# Designing a minibinder for alkylmercury lyase

Target, alkylmercury lyase from Mycobacteriaceae: MRVEILSSSDCPNAAAAHELLVDCLAVLGIDTAIVERVGPFPSPSVLIDGTDVMCPDQPPTGDFCRLDLPTRELIFAALRRAVAAES

Starting binder, 94 residues: SREVRRLKRFLRESVKELIKFVERTMAEEPETVLRIKRRLRNEGYSERALREAKRLIEKKMKDPEARQLAVNFINHLIKKKRELLRAIRREAQQ

Co-folded model of the target and the binder:
Amino acid sequence: MRVEILSSSDCPNAAAAHELLVDCLAVLGIDTAIVERVGPFPSPSVLIDGTDVMCPDQPPTGDFCRLDLPTRELIFAALRRAVAAES
Amino acid sequence: SREVRRLKRFLRESVKELIKFVERTMAEEPETVLRIKRRLRNEGYSERALREAKRLIEKKMKDPEARQLAVNFINHLIKKKRELLRAIRREAQQ
């Protein structure tokens, strides 16, 4: 699976999203690197296999700050789906 | 300029995200939500409008974690608004 964080240097909260994602990977025992991409993105965005965990039906496009962060539960659900898909 | 246009779009879209968050997290304060939305939309995302939104959130938003997130977010937007105004000023002097 591919795990990514998209962020912008103009926005807060990327560190909080990163910490939460690291914790979720550790709890589920998933040994994968987090790909960090900095640029004109909705920031922060957590992607699992290219899909935004908060908005799975639209691409992560735009240059703005998000105030909503993914919950632990949303990240767990996306990671579990990705693990199941790899079997 | 490209930088000024980018910062204007960035602020406009980021304020829309703030409005969505306020609508969701302060649903029990509908009059305050409407006041925040009106102020931000009518004053073109001015620093004064952002400061008023922050003051109302500090006073009326009950969830302390959500309140802190929103306050921090607004502080970043004020900083970016000041950067935009500086960029406009630099271009006018060229």
């Amino acid at each position: 699976m591919r795990v990514e964080i998209l962020s912008s240097s103009d926005c807060p909260n990327a560190a909080a999203a990163h910490e939460l994602l690291v914790d979720c990977l550790a709890v589920l025992g998933i040994d994968t690197a987090i790909v960090e991409r900095v640029g004109p993105f909705p920031s922060p965005s957590v992607l699992i296999d290219g899909t935004d965990v908060m908005c799975p039906d639209q691409p992560p496009t735009g240059d703005f700050c998000r105030l909503d962060l993914p919950t632990r539960e949303l990240i767990f659900a996306a990671l579990r789906r990705a693990v199941a898909a790899e079997s | 300029s490209r930088e000024v246009r980018r910062l204007k779009r960035f602020l406009r879209e980021s304020v829309k995200e703030l409005i969505k968050f306020v609508e969701r997290t302060m649903a029990e304060e509908p009059e305050t939500v409407l006041r925040i939305k009106r102020r931000l939309r009518n004053e073109g995302y001015s620093e004064r409008a952002l400061r008023e939104a922050k003051r109302l959130i500090e006073k009326k938003m009950k969830d302390p974690e959500a309140r802190q997130l929103a306050v921090n977010f607004i502080n970043h937007l004020i900083k970016k608004k000041r950067e935009l105004l500086r960029a406009i000023r630099r271009e006018a002097q060229q």

The target site is mostly loop: Ser8 to Asn13, and a second stretch between Asp63 and Leu69. Binder helix 1 (including positions 6 to 24) and helix 4 (including 69 to 83) face it.

All structures and outcomes here are predicted by a model, not measured in experiments. Each variant modifies the working design, the best so far, and is compared with it. Replaced residues are the binder's, and their contact partners are the target's.

## Variant 1

Leu18 only grazes target Leu67. What does tyrosine in place of Leu18 do?

Result: It is predicted to destabilize the complex. Tyrosine also just grazes Leu67, so the contacts leave the loss unexplained.

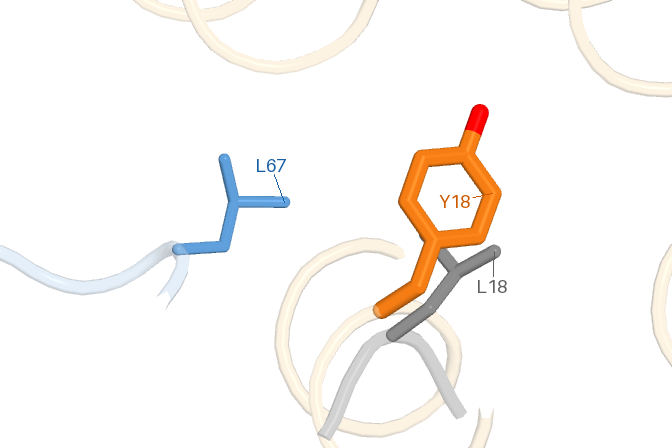
Tyrosine in place of Leu18 beside target Leu67, with the old side chain gray, the new orange and the target blue. Throughout, dashed lines are the polar contacts of just the one model drawn; the text follows the consensus of the predictions, so the two can differ.

## Variant 2

Ser14 hydrogen-bonds to the backbone of target Cys65. How does threonine in place of Ser14 fare?

Result: The modelled interaction gets stronger, and this becomes the working design. Threonine keeps the bond and also packs against Cys65, probably through its extra methyl group.

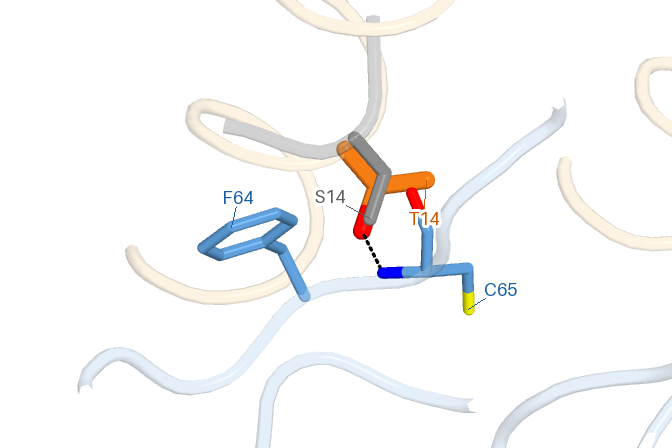
Threonine in place of Ser14, with target Phe64 and Cys65.

## Variant 3

Phe21 rests against target Leu67, which Ala70 scarcely reaches. What about leucine in place of both?

Result: Binding is far less likely, by the model, which finds no reliable pose. Losing the ring or crowding position 70 could be responsible.

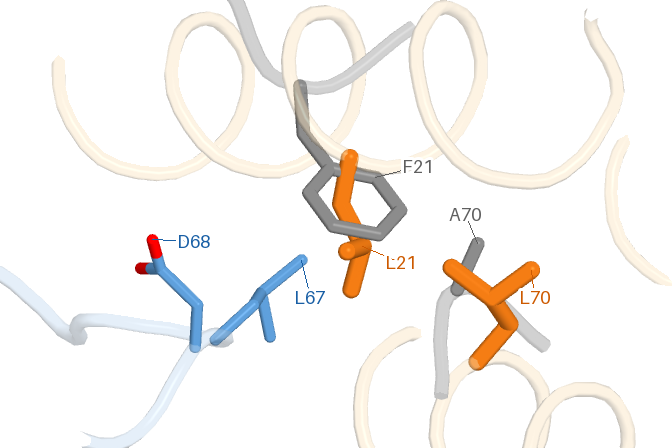
Leucine in place of Phe21 and Ala70, with target Leu67 and Asp68.

## Variant 4

Arg6 forms salt bridges with target Asp10 and Asp63, Thr14 bonds to Cys65, Ala70 grazes Leu67, and Phe73 covers Cys65, Arg66 and Leu67. What follows from tyrosine in place of Arg6, valine in place of Thr14, leucine in place of Ala70 and methionine in place of Phe73?

Result: The modelled interaction gets much weaker. Tyr6 hydrogen-bonds to Asp10, Leu70 still grazes Leu67, and Met73 meets Pro12, Cys65 and Leu67. Val14 has no hydroxyl for the Cys65 bond, a plausible but unisolated cause.

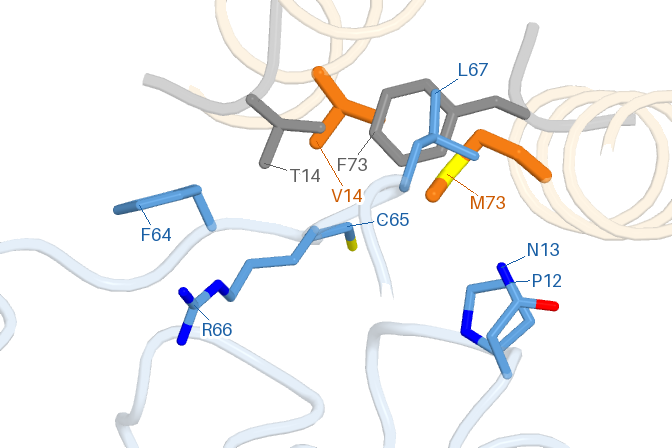
Methionine in place of Phe73 and valine in place of Thr14, with target Pro12, Cys65 and Leu67.

## Variant 5

Arg6 pairs with target Asp10 and Asp63, and Phe73 lies along Cys65 to Leu67. How do glutamine in place of Arg6 and histidine in place of Phe73 fare?

Result: Together they are predicted to stabilize the complex, and both are kept. Gln6 makes no lasting contact, His73 packs against Cys65 and Leu67, and binder Leu69 gains a backbone hydrogen bond with target Asn13. The Arg6 salt bridges appear dispensable.

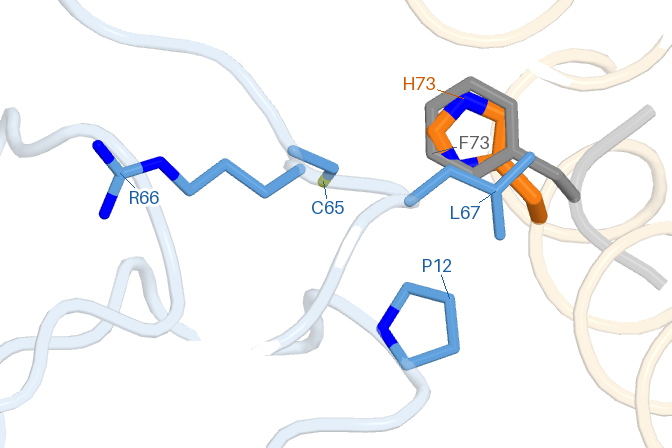
Histidine in place of Phe73, with target Cys65, Arg66 and Leu67.

## Variant 6

Glu17 touches target Phe64 and Arg66, near the likewise negative Asp68. What does glutamine in place of Glu17 do?

Result: Predicted binding is about the same, so the working design stands. Gln17 keeps Phe64 but loses Arg66, perhaps offsetting the relief from repulsion.

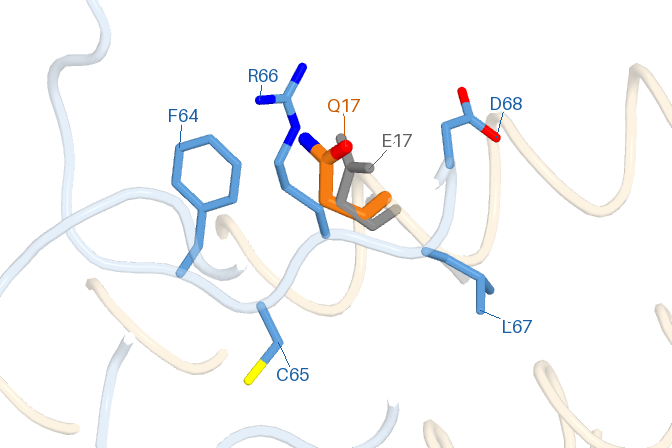
Glutamine in place of Glu17, with target Phe64, Arg66 and Asp68.

## Variant 7

His76 hydrogen-bonds to the backbone of target Asp10 and lies against Asp10, Cys11 and Pro12. What about isoleucine in place of His76?

Result: It is predicted to destabilize the complex greatly. Only the Pro12 contact survives, suggesting that an aliphatic side chain cannot match the polar ring's fit to this loop.

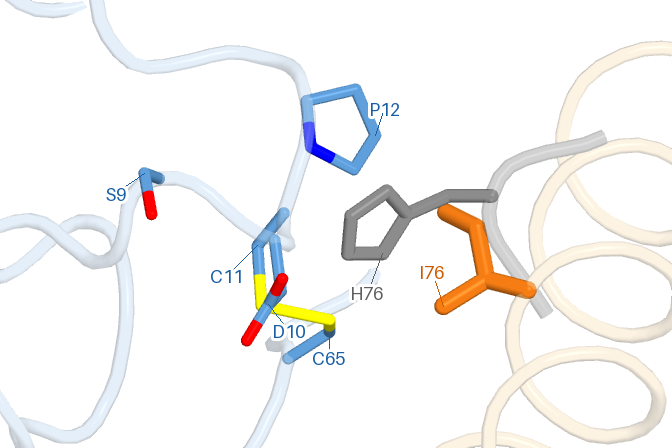
Isoleucine in place of His76, with target Asp10, Cys11 and Pro12.

## Variant 8

Phe10 touches target Cys11 and Asp63 to Cys65, Glu17 meets Phe64 and Arg66, Phe21 meets Leu67, and Lys79 pairs with Asp10. What follows from glycine in place of Phe10, tyrosine in place of Glu17, and arginine in place of Phe21 and Lys79?

Result: By the model, this variant is far less likely to bind, and its placement is uncertain. Removing the phenylalanines probably costs hydrophobic packing, though no replacement can be singled out.

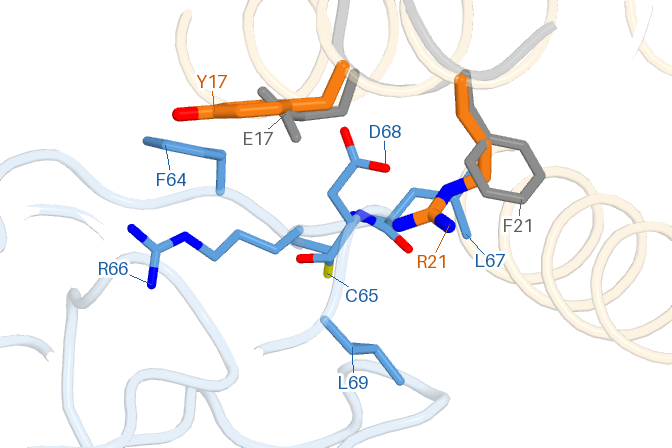
Tyrosine in place of Glu17 and arginine in place of Phe21, overlaid on the earlier pose, with target Phe64 to Leu69.

## Variant 9

Phe10, Glu13 and Glu17 all touch target Phe64, and His73 meets Cys65 and Leu67. What about histidine in place of Phe10, glycine in place of Glu13, and glutamine in place of Glu17 and His73?

Result: The modelled interaction gets stronger, and all four are carried forward. His10 hydrogen-bonds to Ser8 and Asp63, and Gln73 to the Cys65 backbone. His10 and Gln17 still pack against Phe64, which Gly13 only brushes. The new bonds may suit these polar loops, but credit belongs to the set.

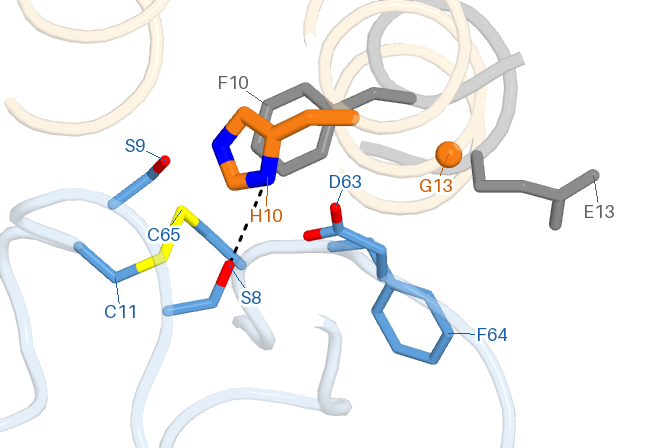
Histidine in place of Phe10 and glycine in place of Glu13, with target Ser8, Asp63 and Phe64.

## Variant 10

His10 bonds to target Ser8 and Asp63 and leans on Phe64. How does lysine in place of His10 fare?

Result: The model makes binding less likely. Lysine keeps the Ser8 bond and touches Asp63, but loses the Asp63 bond and Phe64 packing, which a ring probably supplies better.

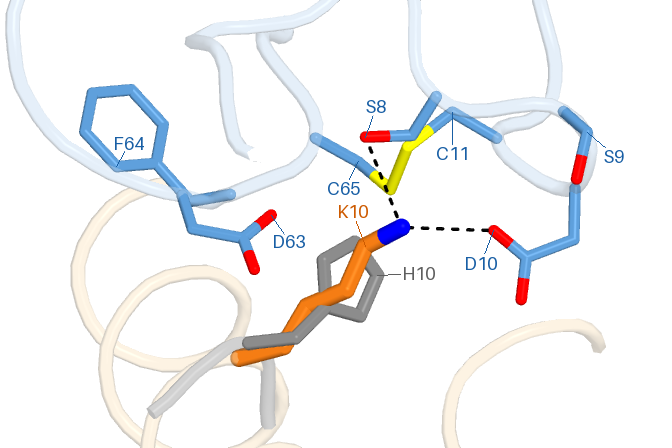
Lysine in place of His10, with target Ser8, Asp63 and Phe64.

## Variant 11

Val15 has no persistent target contact. What does alanine in place of Val15 do?

Result: The modelled interaction is essentially unchanged, and valine stays. Alanine also lacks steady contact, which likely explains the indifference.

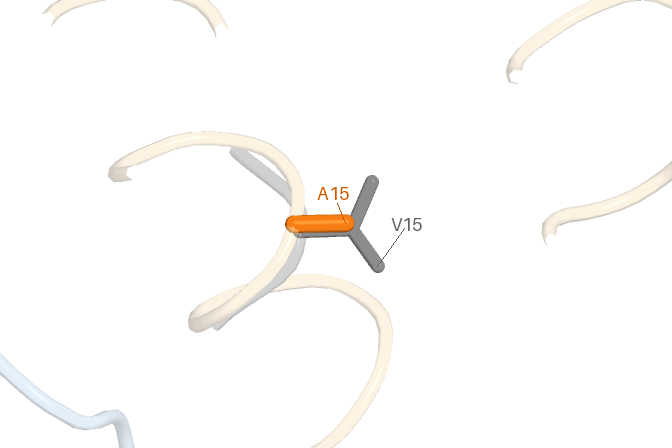
Alanine in place of Val15, with no target residue close enough to draw.

## Variant 12

Thr14 packs against target Cys65 and bonds to its backbone. What about aspartate in place of Thr14?

Result: The modelled interaction weakens sharply. Aspartate retains these contacts, although binder His10 loses target Phe64. Enclosing a negative charge against an acidic site is the likely penalty.

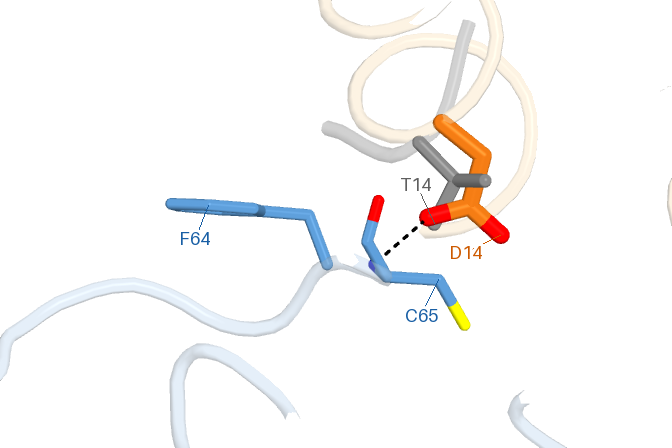
Aspartate in place of Thr14, with target Phe64 and Cys65.

## Variant 13

Phe21 sits against target Leu67. How does tyrosine in place of Phe21 fare?

Result: Predicted stability holds about level, and phenylalanine stays. Tyrosine makes the same contact, its hydroxyl apparently adding little.

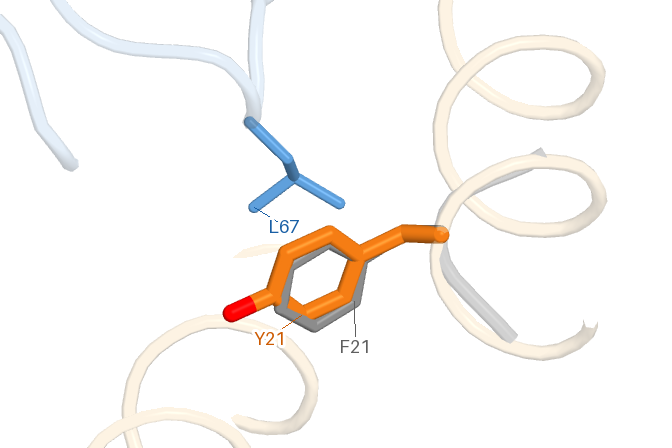
Tyrosine in place of Phe21, with target Leu67.

## Variant 14

Gln73 bonds to target Cys65 and touches Leu67, while Lys80 touches Ser9 and pairs with Asp10. What follows from alanine in place of Gln73 and glutamate in place of Lys80?

Result: The pair is predicted to destabilize the complex severely, leaving no dependable pose. Alanine cannot make glutamine's bond, and glutamate may repel Asp10; either could matter.

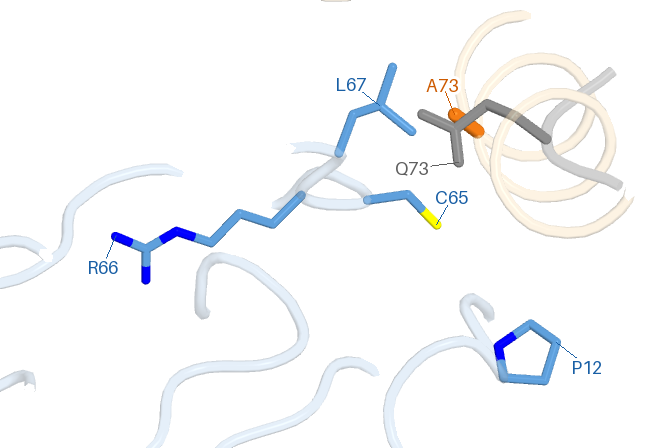
Alanine in place of Gln73, with target Cys65 and Leu67.

## Variant 15

Asn72 lies against target Pro12. What does aspartate in place of Asn72 do?

Result: This variant is more likely to bind, by the model, and becomes the working design. Aspartate also lies against Pro12, so the contacts do not explain the gain.

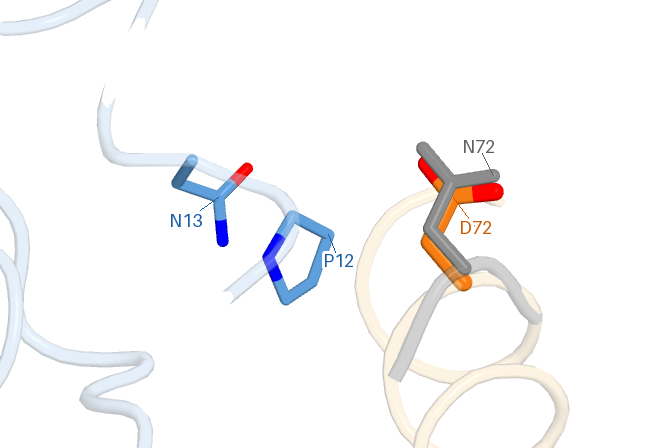
Aspartate in place of Asn72, with target Pro12 and Asn13.

## Variant 16

Binder Leu69 brushes target Asn13, Leu67 and Leu69. What about asparagine in place of Leu69?

Result: The modelled interaction gets weaker. Asparagine hydrogen-bonds to Asn13 and packs against Leu67, so the cost may lie elsewhere, perhaps in its poorer fit to a helix.

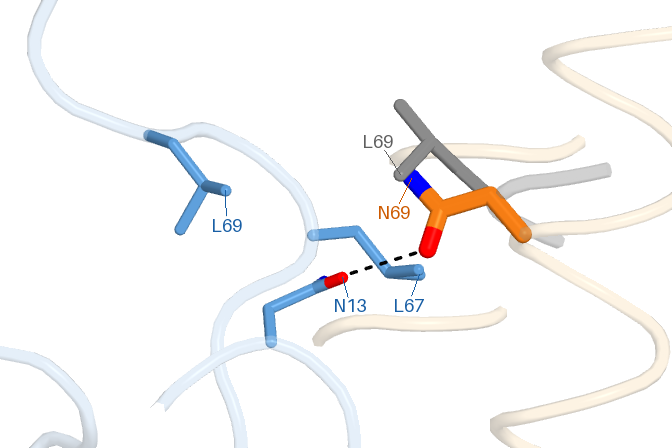
Asparagine in place of binder Leu69, with target Asn13, Leu67 and Leu69.

## Variant 17

Gln17 touches target Phe64, Phe21 meets Leu67, binder Leu69 brushes Asn13, and Lys80 engages Ser9 and Asp10. How do alanine in place of Gln17 and Leu69, isoleucine in place of Phe21 and arginine in place of Lys80 fare?

Result: Binding becomes far less likely, by the model, and no convincing arrangement emerges. Reduced packing against Phe64 and Leu67 is one possible cause.

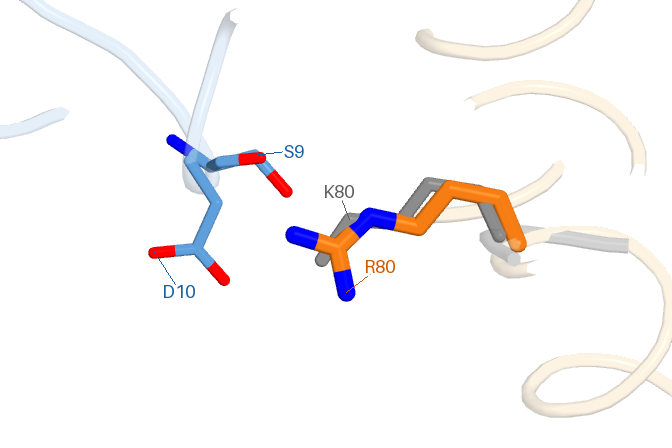
Arginine in place of Lys80, overlaid on the earlier pose, with target Ser9 and Asp10.

## Variant 18

Gly13 skims target Asp63 and Phe64, Phe21 meets Leu67, Gln73 bonds to Cys65, and Lys80 engages Ser9 and Asp10. What follows from leucine in place of Gly13 and Phe21, asparagine in place of Gln73 and arginine in place of Lys80?

Result: They are predicted to destabilize the complex greatly, and the binder sits differently. Leu13 meets Met54, Leu21 keeps Leu67, Asn73 bonds to the Cys65 and Leu67 backbones, and Arg80 to the Gln58 backbone. Losing the salt bridge from position 80 to Asp10 may contribute.

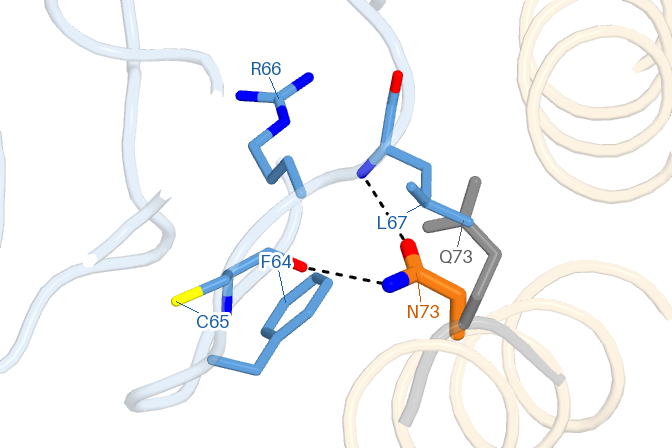
Asparagine in place of Gln73, the old binder overlaid on the new pose, with target Phe64 to Leu67.

## What this target wants

The best design is variant 15, with a confidently modelled interface and much stronger predicted binding than the start.

Final binder: SREVRQLKRHLRGTVKQLIKFVERTMAEEPETVLRIKRRLRNEGYSERALREAKRLIEKKMKDPEARQLAVDQINHLIKKKRELLRAIRREAQQ

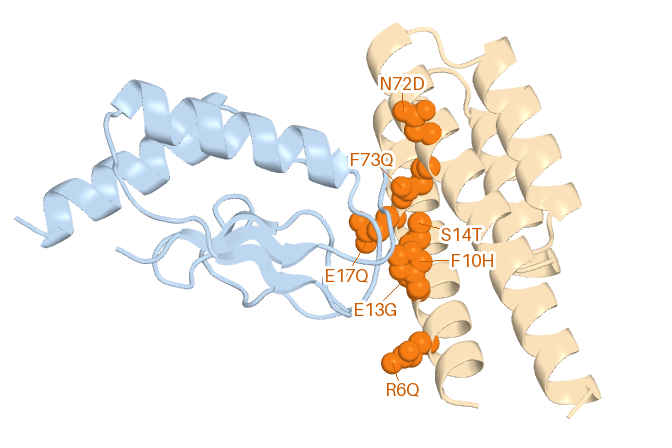
The final complex, target pale blue and binder pale orange, with side chains that differ from the start as orange spheres.

The predictions favor neutral side chains that hydrogen-bond to the backbone of target Cys65, as binder Thr14 and Gln73 do. They favor polar rings on either side: binder His10 against target Asp63 and Phe64, and His76 against Pro12 and Cys65. Binder Gln17 covers target Phe64, and phenylalanine or tyrosine at position 21 covers Leu67. Binder Lys79 and Lys80 complement target Asp10, while aspartate is preferred to asparagine at 72 for unclear reasons.

The predictions disfavor aspartate at binder position 14, isoleucine at 76, lysine at 10, tyrosine at 18 and asparagine at 69. Losing the ring at 21 or Lys80 also looks risky, though both appear only alongside other replacements.